# Design review: a nanobody against a STAS/SEC14 domain-containing protein

The target was a STAS/SEC14 domain-containing protein from Cytophagales.

Target sequence: MLTVAANERYDLKCDLNKNRMFITIKGLWKSKEGYLEDLEDACRKMQSGFTIHVDLTSMKPCGDIGIVHEHAQNTLMRYGLANTAEVQEDRALLRLTMAKYSDKSGMKKRVFFSHAEAEQWLDSLAK

Starting nanobody, numbered sequentially along the chain: QVQLQESGGGLVQPGGSLRLSCAASGRTLSDYDVSWFRQAPGKEREFVAVALTLRSRTFYADSVQGRFTVSRDDAKNTVYLQMNSLKPEDTAVYYCAIDEFKGPLRSRRYWGQGTQVTVSS

Predicted complex (target, then binder):
């Protein structure tokens, strides 16, 4: 396990054996200074076809997440992201907000309410 | 053609230190992300450390964080791995590697021949 960033706003970690990035978003998402730079640095360690496990269970949605979210998706896709497991709380507003942005990038994403189920799905995609 | 040569390996007691060197011919190392990997007998090769070109960032495996330091000497076309507070579990063959990118995608990785590090009392 490689830790790229760990702070009050987000965590970015990589398991290079699984070719998987772990992203945790904490608190309000409207200001994540340094996130896109840390994300690109993490991507440089991944091989094309990598997966991500995104933990949104501690995120508080706000009205202005789209720009940073879109840039993050574009960066991940450029570096060869294959599949995304997104873990969130079962809240209708959060689900609608996140669904609004995921289709723009062509990202292959599934939503889960359990970390164990997310990991099980991502592991099932391994060659 | 690229050749990478590691040096500085050897036998050391627990708690000791070693400095590994990775020298290149045929390429200028300052143009590449330079990584260190290690492989213990019967195990898969694992990441140890990297010096990115991007923002001059360095990253370490959690198992070596705070004990190992990667650095560059561009004038000597060499990258170093300073290994402090060595433990028996650090025993492995250590390899340096460079990653070549086409845009955001890694197009090729070149490996050195390896240098043995043995931590034993």
């Amino acid at each position: 396990m490689l830790t790229v960033a760990a702070n009050e706003r987000y965590d970015l970690k990589c398991d290079l054996n699984k070719n998987r990035m772990f992203i945790t978003i904490k608190g309000l998402w409207k200001s994540k200074e340094g996130y896109l730079e840390d994300l690109e640095d993490a991507c440089r360690k991944m091989q094309s076809g990598f997966t991500i496990h995104v933990d949104l269970t501690s995120m508080k949605p706000c009205g202005d997440i789209g720009i940073v979210h879109e840039h993050a998706q574009n960066t991940l896709m450029r570096y060869g992201l294959a599949n995304t497991a997104e873990v969130q709380e079962d809240r209708a507003l959060l689900r609608l907000t996140m669904a609004k942005y995921s289709d723009k990038s062509g990202m292959k994403k599934r939503v889960f309410f359990s970390h164990a189920e997310a990991e099980q799905w991502l592991d099932s995609l391994a060659k | 053609q690229v050749q990478l040569q590691e040096s500085g390996g050897g036998l050391v007691q627990p708690g000791g230190s070693l400095r590994l060197s990775c020298a290149a011919s045929g390429r200028t190392l300052s143009d590449y992300d330079v990584s260190w990997f290690r492989q213990a007998p019967g195990k898969e090769r694992e990441f140890v450390a990297v010096a990115l070109t991007l923002r001059s960032r360095t990253f370490y495996a959690d198992s070596v964080q705070g004990r190992f330091t990667v650095s560059r000497d561009d004038a000597k076309n060499t990258v170093y791995l300073q290994m402090n507070s060595l433990k028996p579990e650090d025993t492995a063959v250590y390899y340096c590697a460079i990653d070549e990118f086409k845009g955001p995608l890694r197009s090729r990785r070149y490996w050195g021949q390896g240098t043995q590090v043995t931590v034993s009392s």

All structures and binding effects described here were computed, and none were measured.

## Step 1. Positions 104 and 107

Two replacements were made in the binder's CDR3, proline 104 to alanine and serine 107 to threonine, and the modelled interface improved. Ala104 lay against target Arg78 and Tyr79 as the proline had, while position 107 made no lasting contact in either form. Nearby, binder Leu105 left target Tyr79, and binder Arg106 gained a hydrogen bond to the backbone of target Met46. Removing the rigid proline may have let the loop settle differently, although neither replacement was tested alone. Both were carried forward in the new parent, the best design so far.

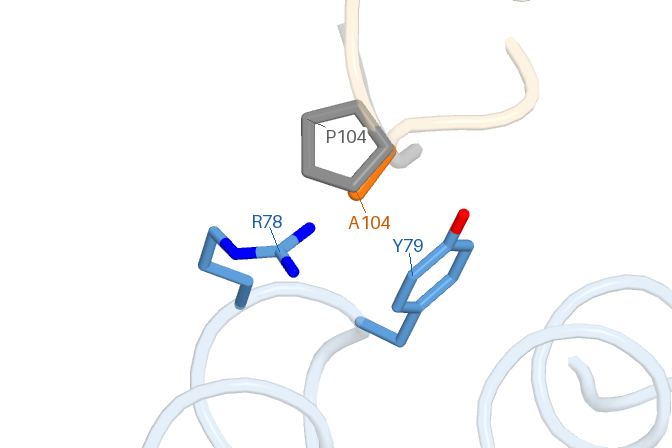
Proline 104 to alanine, with the old side chain in gray, the new one in orange, and target Arg78 and Tyr79 in blue. In every panel, a dashed line is a polar contact in that particular model; the description keeps to bonds found in a majority of the models.

## Step 2. Position 108

Changing arginine 108 to lysine in CDR3 gave a variant predicted to bind worse than the parent. Neither side chain held a steady contact with the target, and the only gain was binder Arg106 resting against target Gln47. These contacts did not explain the decline. Arg108 was kept.

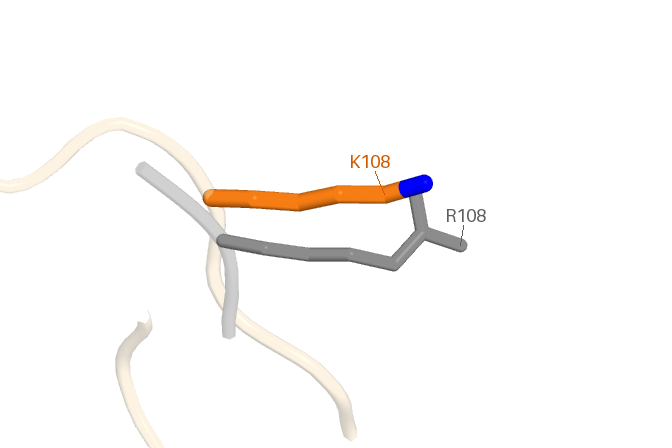
Arginine 108 to lysine, with no target residue near enough to be drawn.

## Step 3. Position 57

The replacement of arginine 57 to leucine, in CDR2, was strongly disfavored by the calculation. Arg57 had formed salt bridges with target Asp38 and Asp41 and a hydrogen bond to the backbone of target Val4. The variant could not be placed reliably on the target. Leucine has neither a charge nor a side-chain hydrogen-bond donor, which probably made it a poor partner for this acidic stretch of helix.

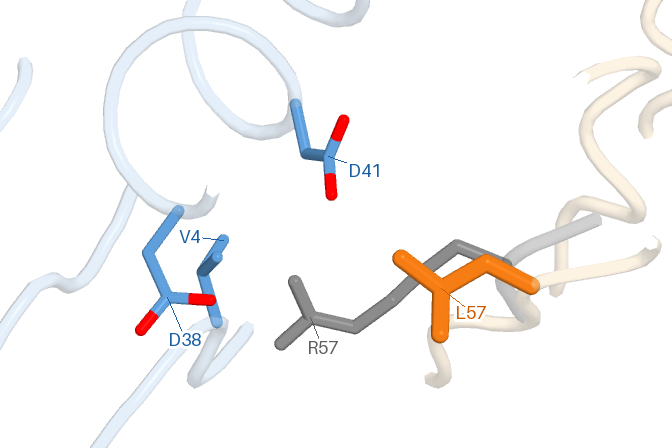
Arginine 57 to leucine, laid onto the parent's pose beside target Val4, Asp38 and Asp41.

## Step 4. Position 59

With phenylalanine 59 changed to isoleucine in CDR2, the modelled interface deteriorated sharply. Phe59 had covered Leu2 and Val4 on a target strand, along with Asp41 on the helix, and the variant had no dependable binding arrangement. Hydrophobic character alone was apparently insufficient. Isoleucine branches right next to the backbone, and that shape may have fitted the site badly.

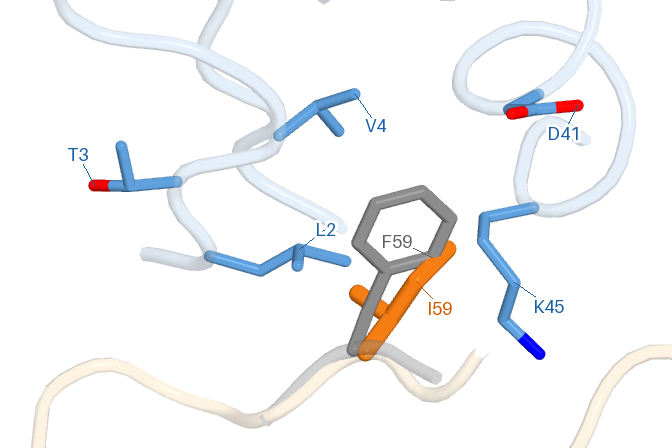
Phenylalanine 59 to isoleucine, superimposed on the parent's pose with target Leu2, Thr3, Val4, Asp41 and Lys45.

## Step 5. Positions 104 and 106

Alanine 104 to serine and arginine 106 to lysine, made together in CDR3, were predicted to destabilize the complex severely. In the parent, Ala104 touched target Arg78 and Tyr79, and Arg106 hydrogen-bonded to the backbone of target Arg44 and Met46. The variant's position on the target was uncertain. Serine brought a hydroxyl to a packing site, and lysine offered a less versatile hydrogen-bonding group than arginine, so either could have been responsible.

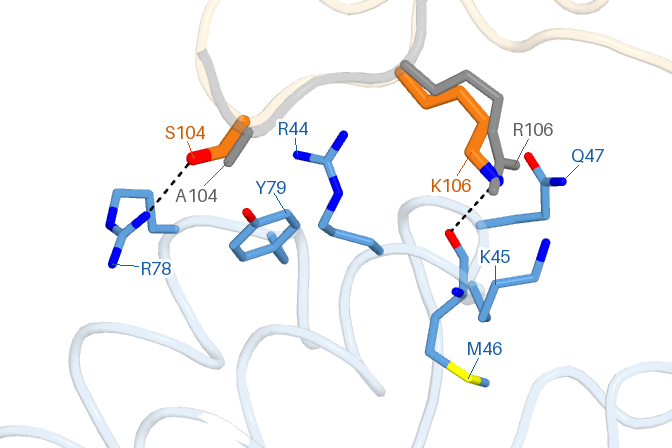
Alanine 104 to serine and arginine 106 to lysine, with target Arg44, Lys45, Met46, Gln47, Arg78 and Tyr79.

## Step 6. Position 104

The single replacement of alanine 104 to isoleucine was predicted to be very harmful. Alanine's methyl group had sat against target Arg78 and Tyr79, but no trustworthy complex emerged with the larger, branched side chain. There may have been too little room between CDR3 and this target helix. The parent stayed as it was.

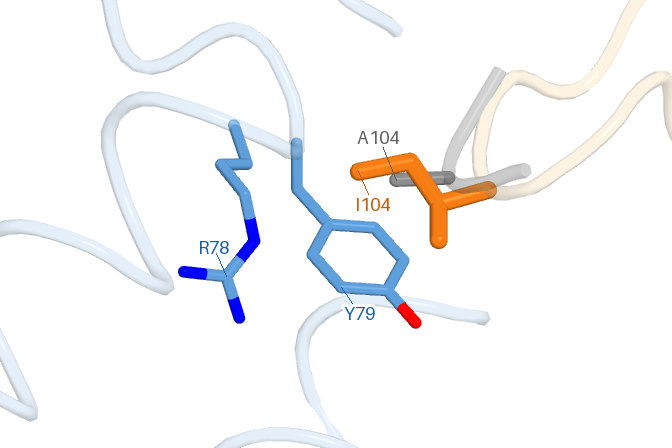
Alanine 104 to isoleucine, next to target Arg78 and Tyr79.

## Step 7. Position 101

Changing phenylalanine 101 to tyrosine in CDR3 produced a design predicted to bind far worse. The ring still lay on target Arg44, and the tyrosine added a hydrogen bond to that residue's backbone. Meanwhile, binder Arg106 lost its hydrogen bond to the backbone of target Met46 and came against target Gln47. The new hydroxyl may have disturbed Arg106, which used the same stretch of backbone, so that the added bond came at a neighbor's expense. Phe101 was retained.

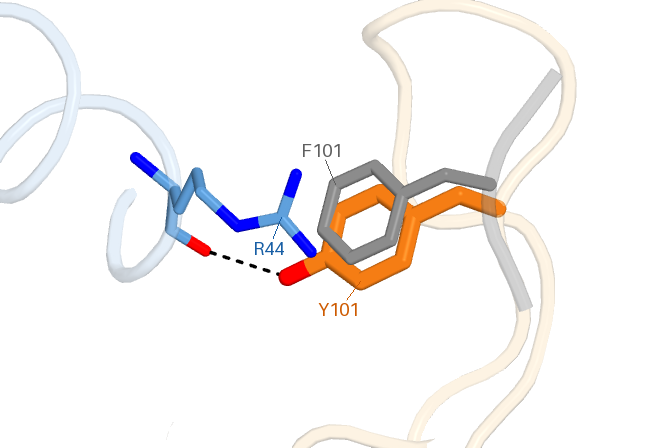
Phenylalanine 101 to tyrosine, beside target Arg44.

## Step 8. Positions 33 and 101

Aspartate 33 to glutamine in CDR1 was combined with phenylalanine 101 to lysine in CDR3, and the calculation heavily disfavored the pair. Both original residues had engaged target Arg44, Asp33 through a salt bridge and Phe101 through packing. The variant did not dock convincingly. Removing a negative partner and adding a positive charge probably made the surroundings of Arg44 unfavorable, though the two effects could not be separated.

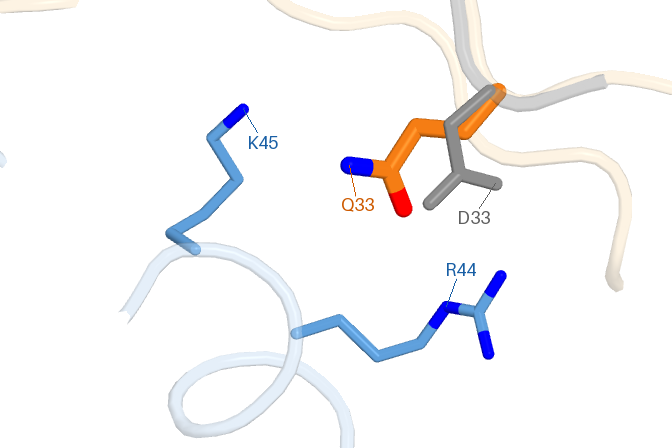
Aspartate 33 to glutamine, laid onto the parent's pose near target Arg44 and Lys45.

## Step 9. Position 104

After the replacement of alanine 104 to leucine, the modelled interface deteriorated greatly. The parent's contact with target Arg78 and Tyr79 gave way to a poorly defined complex. Since leucine fared like isoleucine despite branching farther from the backbone, bulk seemed a likelier problem here than the position of the branch.

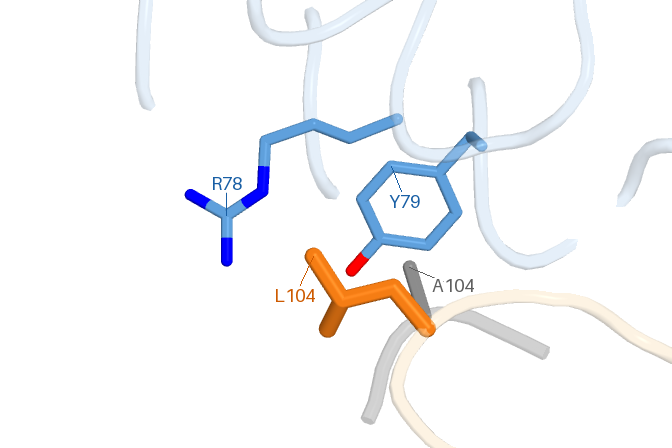
Alanine 104 to leucine, with target Arg78 and Tyr79.

## Step 10. Position 104

Changing alanine 104 to glycine was predicted to destabilize the complex markedly. It removed the methyl group that had met target Arg78 and Tyr79, and no reliable binding mode was found. Glycine may also have made the loop too flexible. Taken together, the variants suggested a need for a compact nonpolar side chain, which alanine and the original proline both supplied. Ala104 remained in the parent.

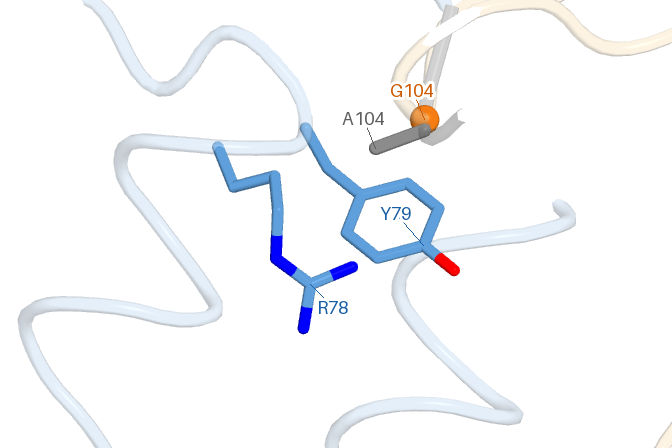
Alanine 104 to glycine, alongside target Arg78 and Tyr79.

## Step 11. Position 55

The CDR2 replacement of arginine 55 to asparagine was predicted to be highly harmful. Arg55 had lain along target Glu37, hydrogen-bonded to its backbone, and formed salt bridges with target Glu40 and Asp41. The variant's placement was left unresolved. A short, neutral amide presumably could not match arginine's reach or complement this cluster of negative charges.

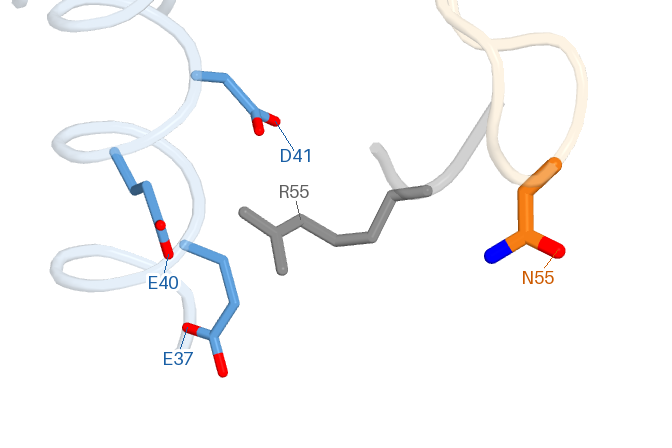
Arginine 55 to asparagine, overlaid on the parent's pose with target Glu37, Glu40 and Asp41.

## Step 12. Position 99

With aspartate 99 changed to glutamine in CDR3, the nanobody was predicted to bind much worse. Asp99 had only grazed target Lys45, yet the variant yielded no credible complex. So light a contact did not account for so large an effect. The negative charge may have helped to accommodate Lys45, or the aspartate may have supported the shape of the loop.

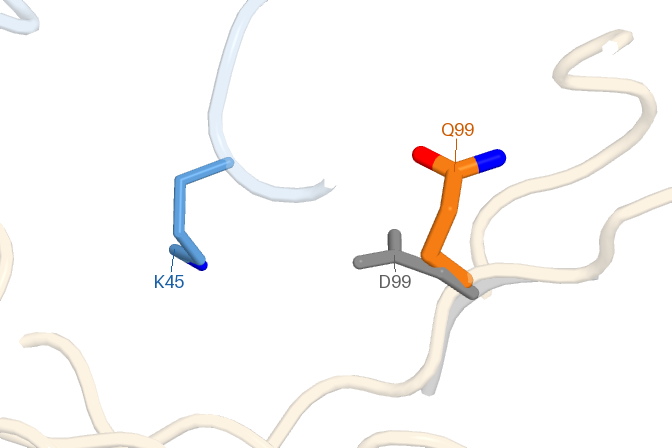
Aspartate 99 to glutamine, near target Lys45.

## Step 13. Position 109

The replacement of arginine 109 to tyrosine in CDR3 was favored by the calculation. Arg109 had held a positive charge close to target Lys45, whereas Tyr109 made no persistent contact with the target. Elsewhere, binder Thr53 gained a hydrogen bond to target Arg44, and binder Arg57 settled against target Asp41. Relief of charge repulsion was a plausible explanation, as it required no new contact from the tyrosine itself. This variant became the parent.

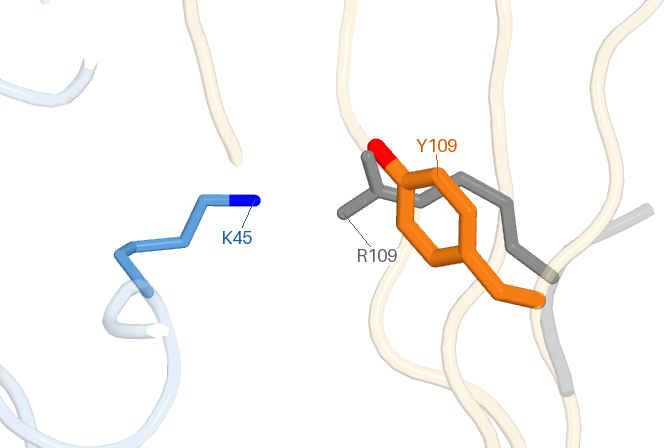
Arginine 109 to tyrosine, shown with target Lys45.

## Step 14. Positions 54 and 57

Leucine 54 to glutamine and arginine 57 to lysine were introduced together in CDR2, and the modelled interface deteriorated badly. Leu54 had rested on target Glu40 and Arg44, while Arg57 had linked target Asp38 and Asp41 with the backbone of Val4. No well-defined complex was obtained. Lysine kept the charge but perhaps could not span those partners, and glutamine offered less nonpolar surface than leucine. The share of each replacement remained unknown, and neither was kept.

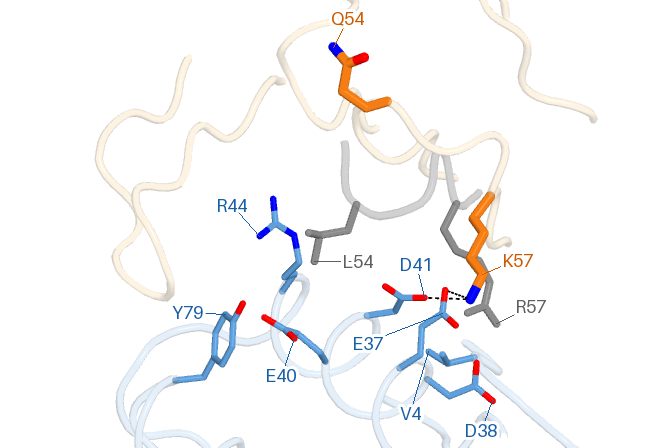
Leucine 54 to glutamine and arginine 57 to lysine, among target Val4, Glu37, Asp38, Glu40, Asp41, Arg44 and Tyr79.

## Step 15. Position 59

Changing phenylalanine 59 to serine was predicted to be severely harmful. The ring had contacted target Leu2, Val4 and Asp41, and the serine variant could not be positioned with confidence. A small polar side chain probably left the hydrophobic residues of the target strand poorly covered.

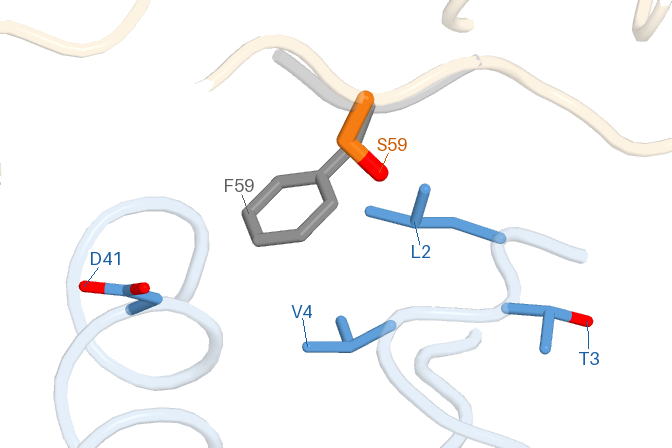
Phenylalanine 59 to serine, laid onto the parent's pose beside target Leu2, Thr3, Val4 and Asp41.

## Step 16. Positions 52 and 101

Leucine 52 to isoleucine in CDR2, paired with phenylalanine 101 to tyrosine in CDR3, was strongly disfavored by the calculation. In the parent, Leu52 lay against target Asp41 and Arg44, and Phe101 against target Arg44 and Tyr79. The variant had no reliable docking geometry. Tyr101 alone had been predicted to be very harmful in step 7, on an earlier parent, so this result said little about Ile52 itself.

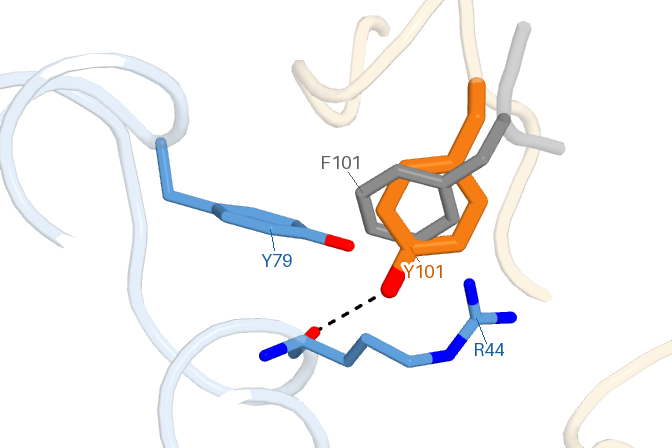
Phenylalanine 101 to tyrosine, with target Arg44 and Tyr79.

## Step 17. Position 59

The replacement of phenylalanine 59 to leucine was predicted to stabilize the complex. Leu59 kept the contacts with target Val4 and Asp41 but no longer reached target Leu2, and binder Leu52 lost its contact with target Arg44. The contacts alone therefore did not explain the gain. Given the results for isoleucine and serine, the site seemed to suit a sizeable hydrophobic side chain without a branch next to the backbone. Leu59 was carried forward.

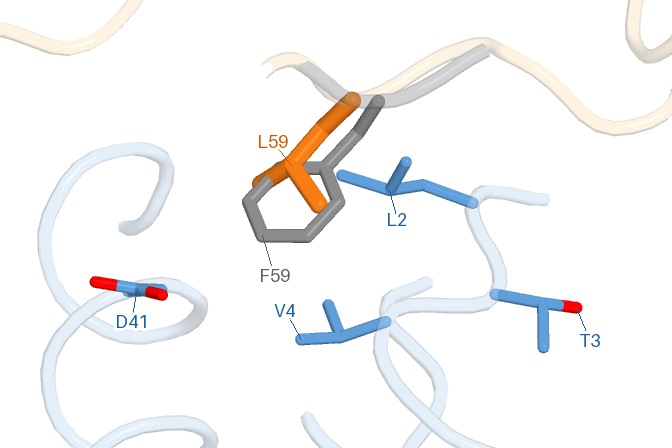
Phenylalanine 59 to leucine, beside target Leu2, Thr3, Val4 and Asp41.

## The resulting design and the target's preferences

The design from step 17 was the best overall and was predicted to bind far better than the starting nanobody. It carried phenylalanine 59 to leucine, proline 104 to alanine, serine 107 to threonine and arginine 109 to tyrosine.

Final sequence: QVQLQESGGGLVQPGGSLRLSCAASGRTLSDYDVSWFRQAPGKEREFVAVALTLRSRTLYADSVQGRFTVSRDDAKNTVYLQMNSLKPEDTAVYYCAIDEFKGALRTRYYWGQGTQVTVSS

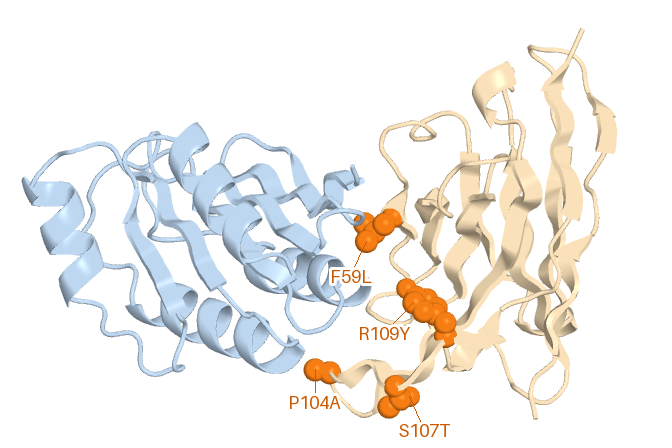
The whole final complex, with the target in pale blue, the binder in pale orange, and side chains that differ from the start as orange spheres.

The predictions favored a binder that complemented both the acidic and the basic parts of the target helix running from Glu37 to Lys45. Binder Arg55 and Arg57 served the acidic part with salt bridges and also bonded to target backbone. At the basic end, binder Asp33 paired with target Arg44 and binder Asp99 with target Lys45, supported by hydrogen bonds from binder Thr53 and Ser35. The binder's nonpolar Phe47, Val50, Leu52, Leu54 and Phe101 surrounded these charged side chains.

Around that center, the calculation preferred leucine at binder position 59, against target Val4 and Asp41, and alanine at 104, against target Arg78 and Tyr79. Binder Arg106 held the backbone of target Arg44 and Met46. In the framework, Asp62 hydrogen-bonded to target Met1 and Thr3, and Phe47 also covered target Leu2 and Leu16, though neither position was varied.

The predictions argued against removing the binder's charges at 55, 57 or 99, against tyrosine at 101, against isoleucine or serine at 59, and against glycine or bulky side chains at 104. They favored neutral tyrosine over arginine at 109, although Arg106 remained near target Lys45 in the best design. A positive charge beside Lys45 thus seemed best avoided unless it also made useful hydrogen bonds.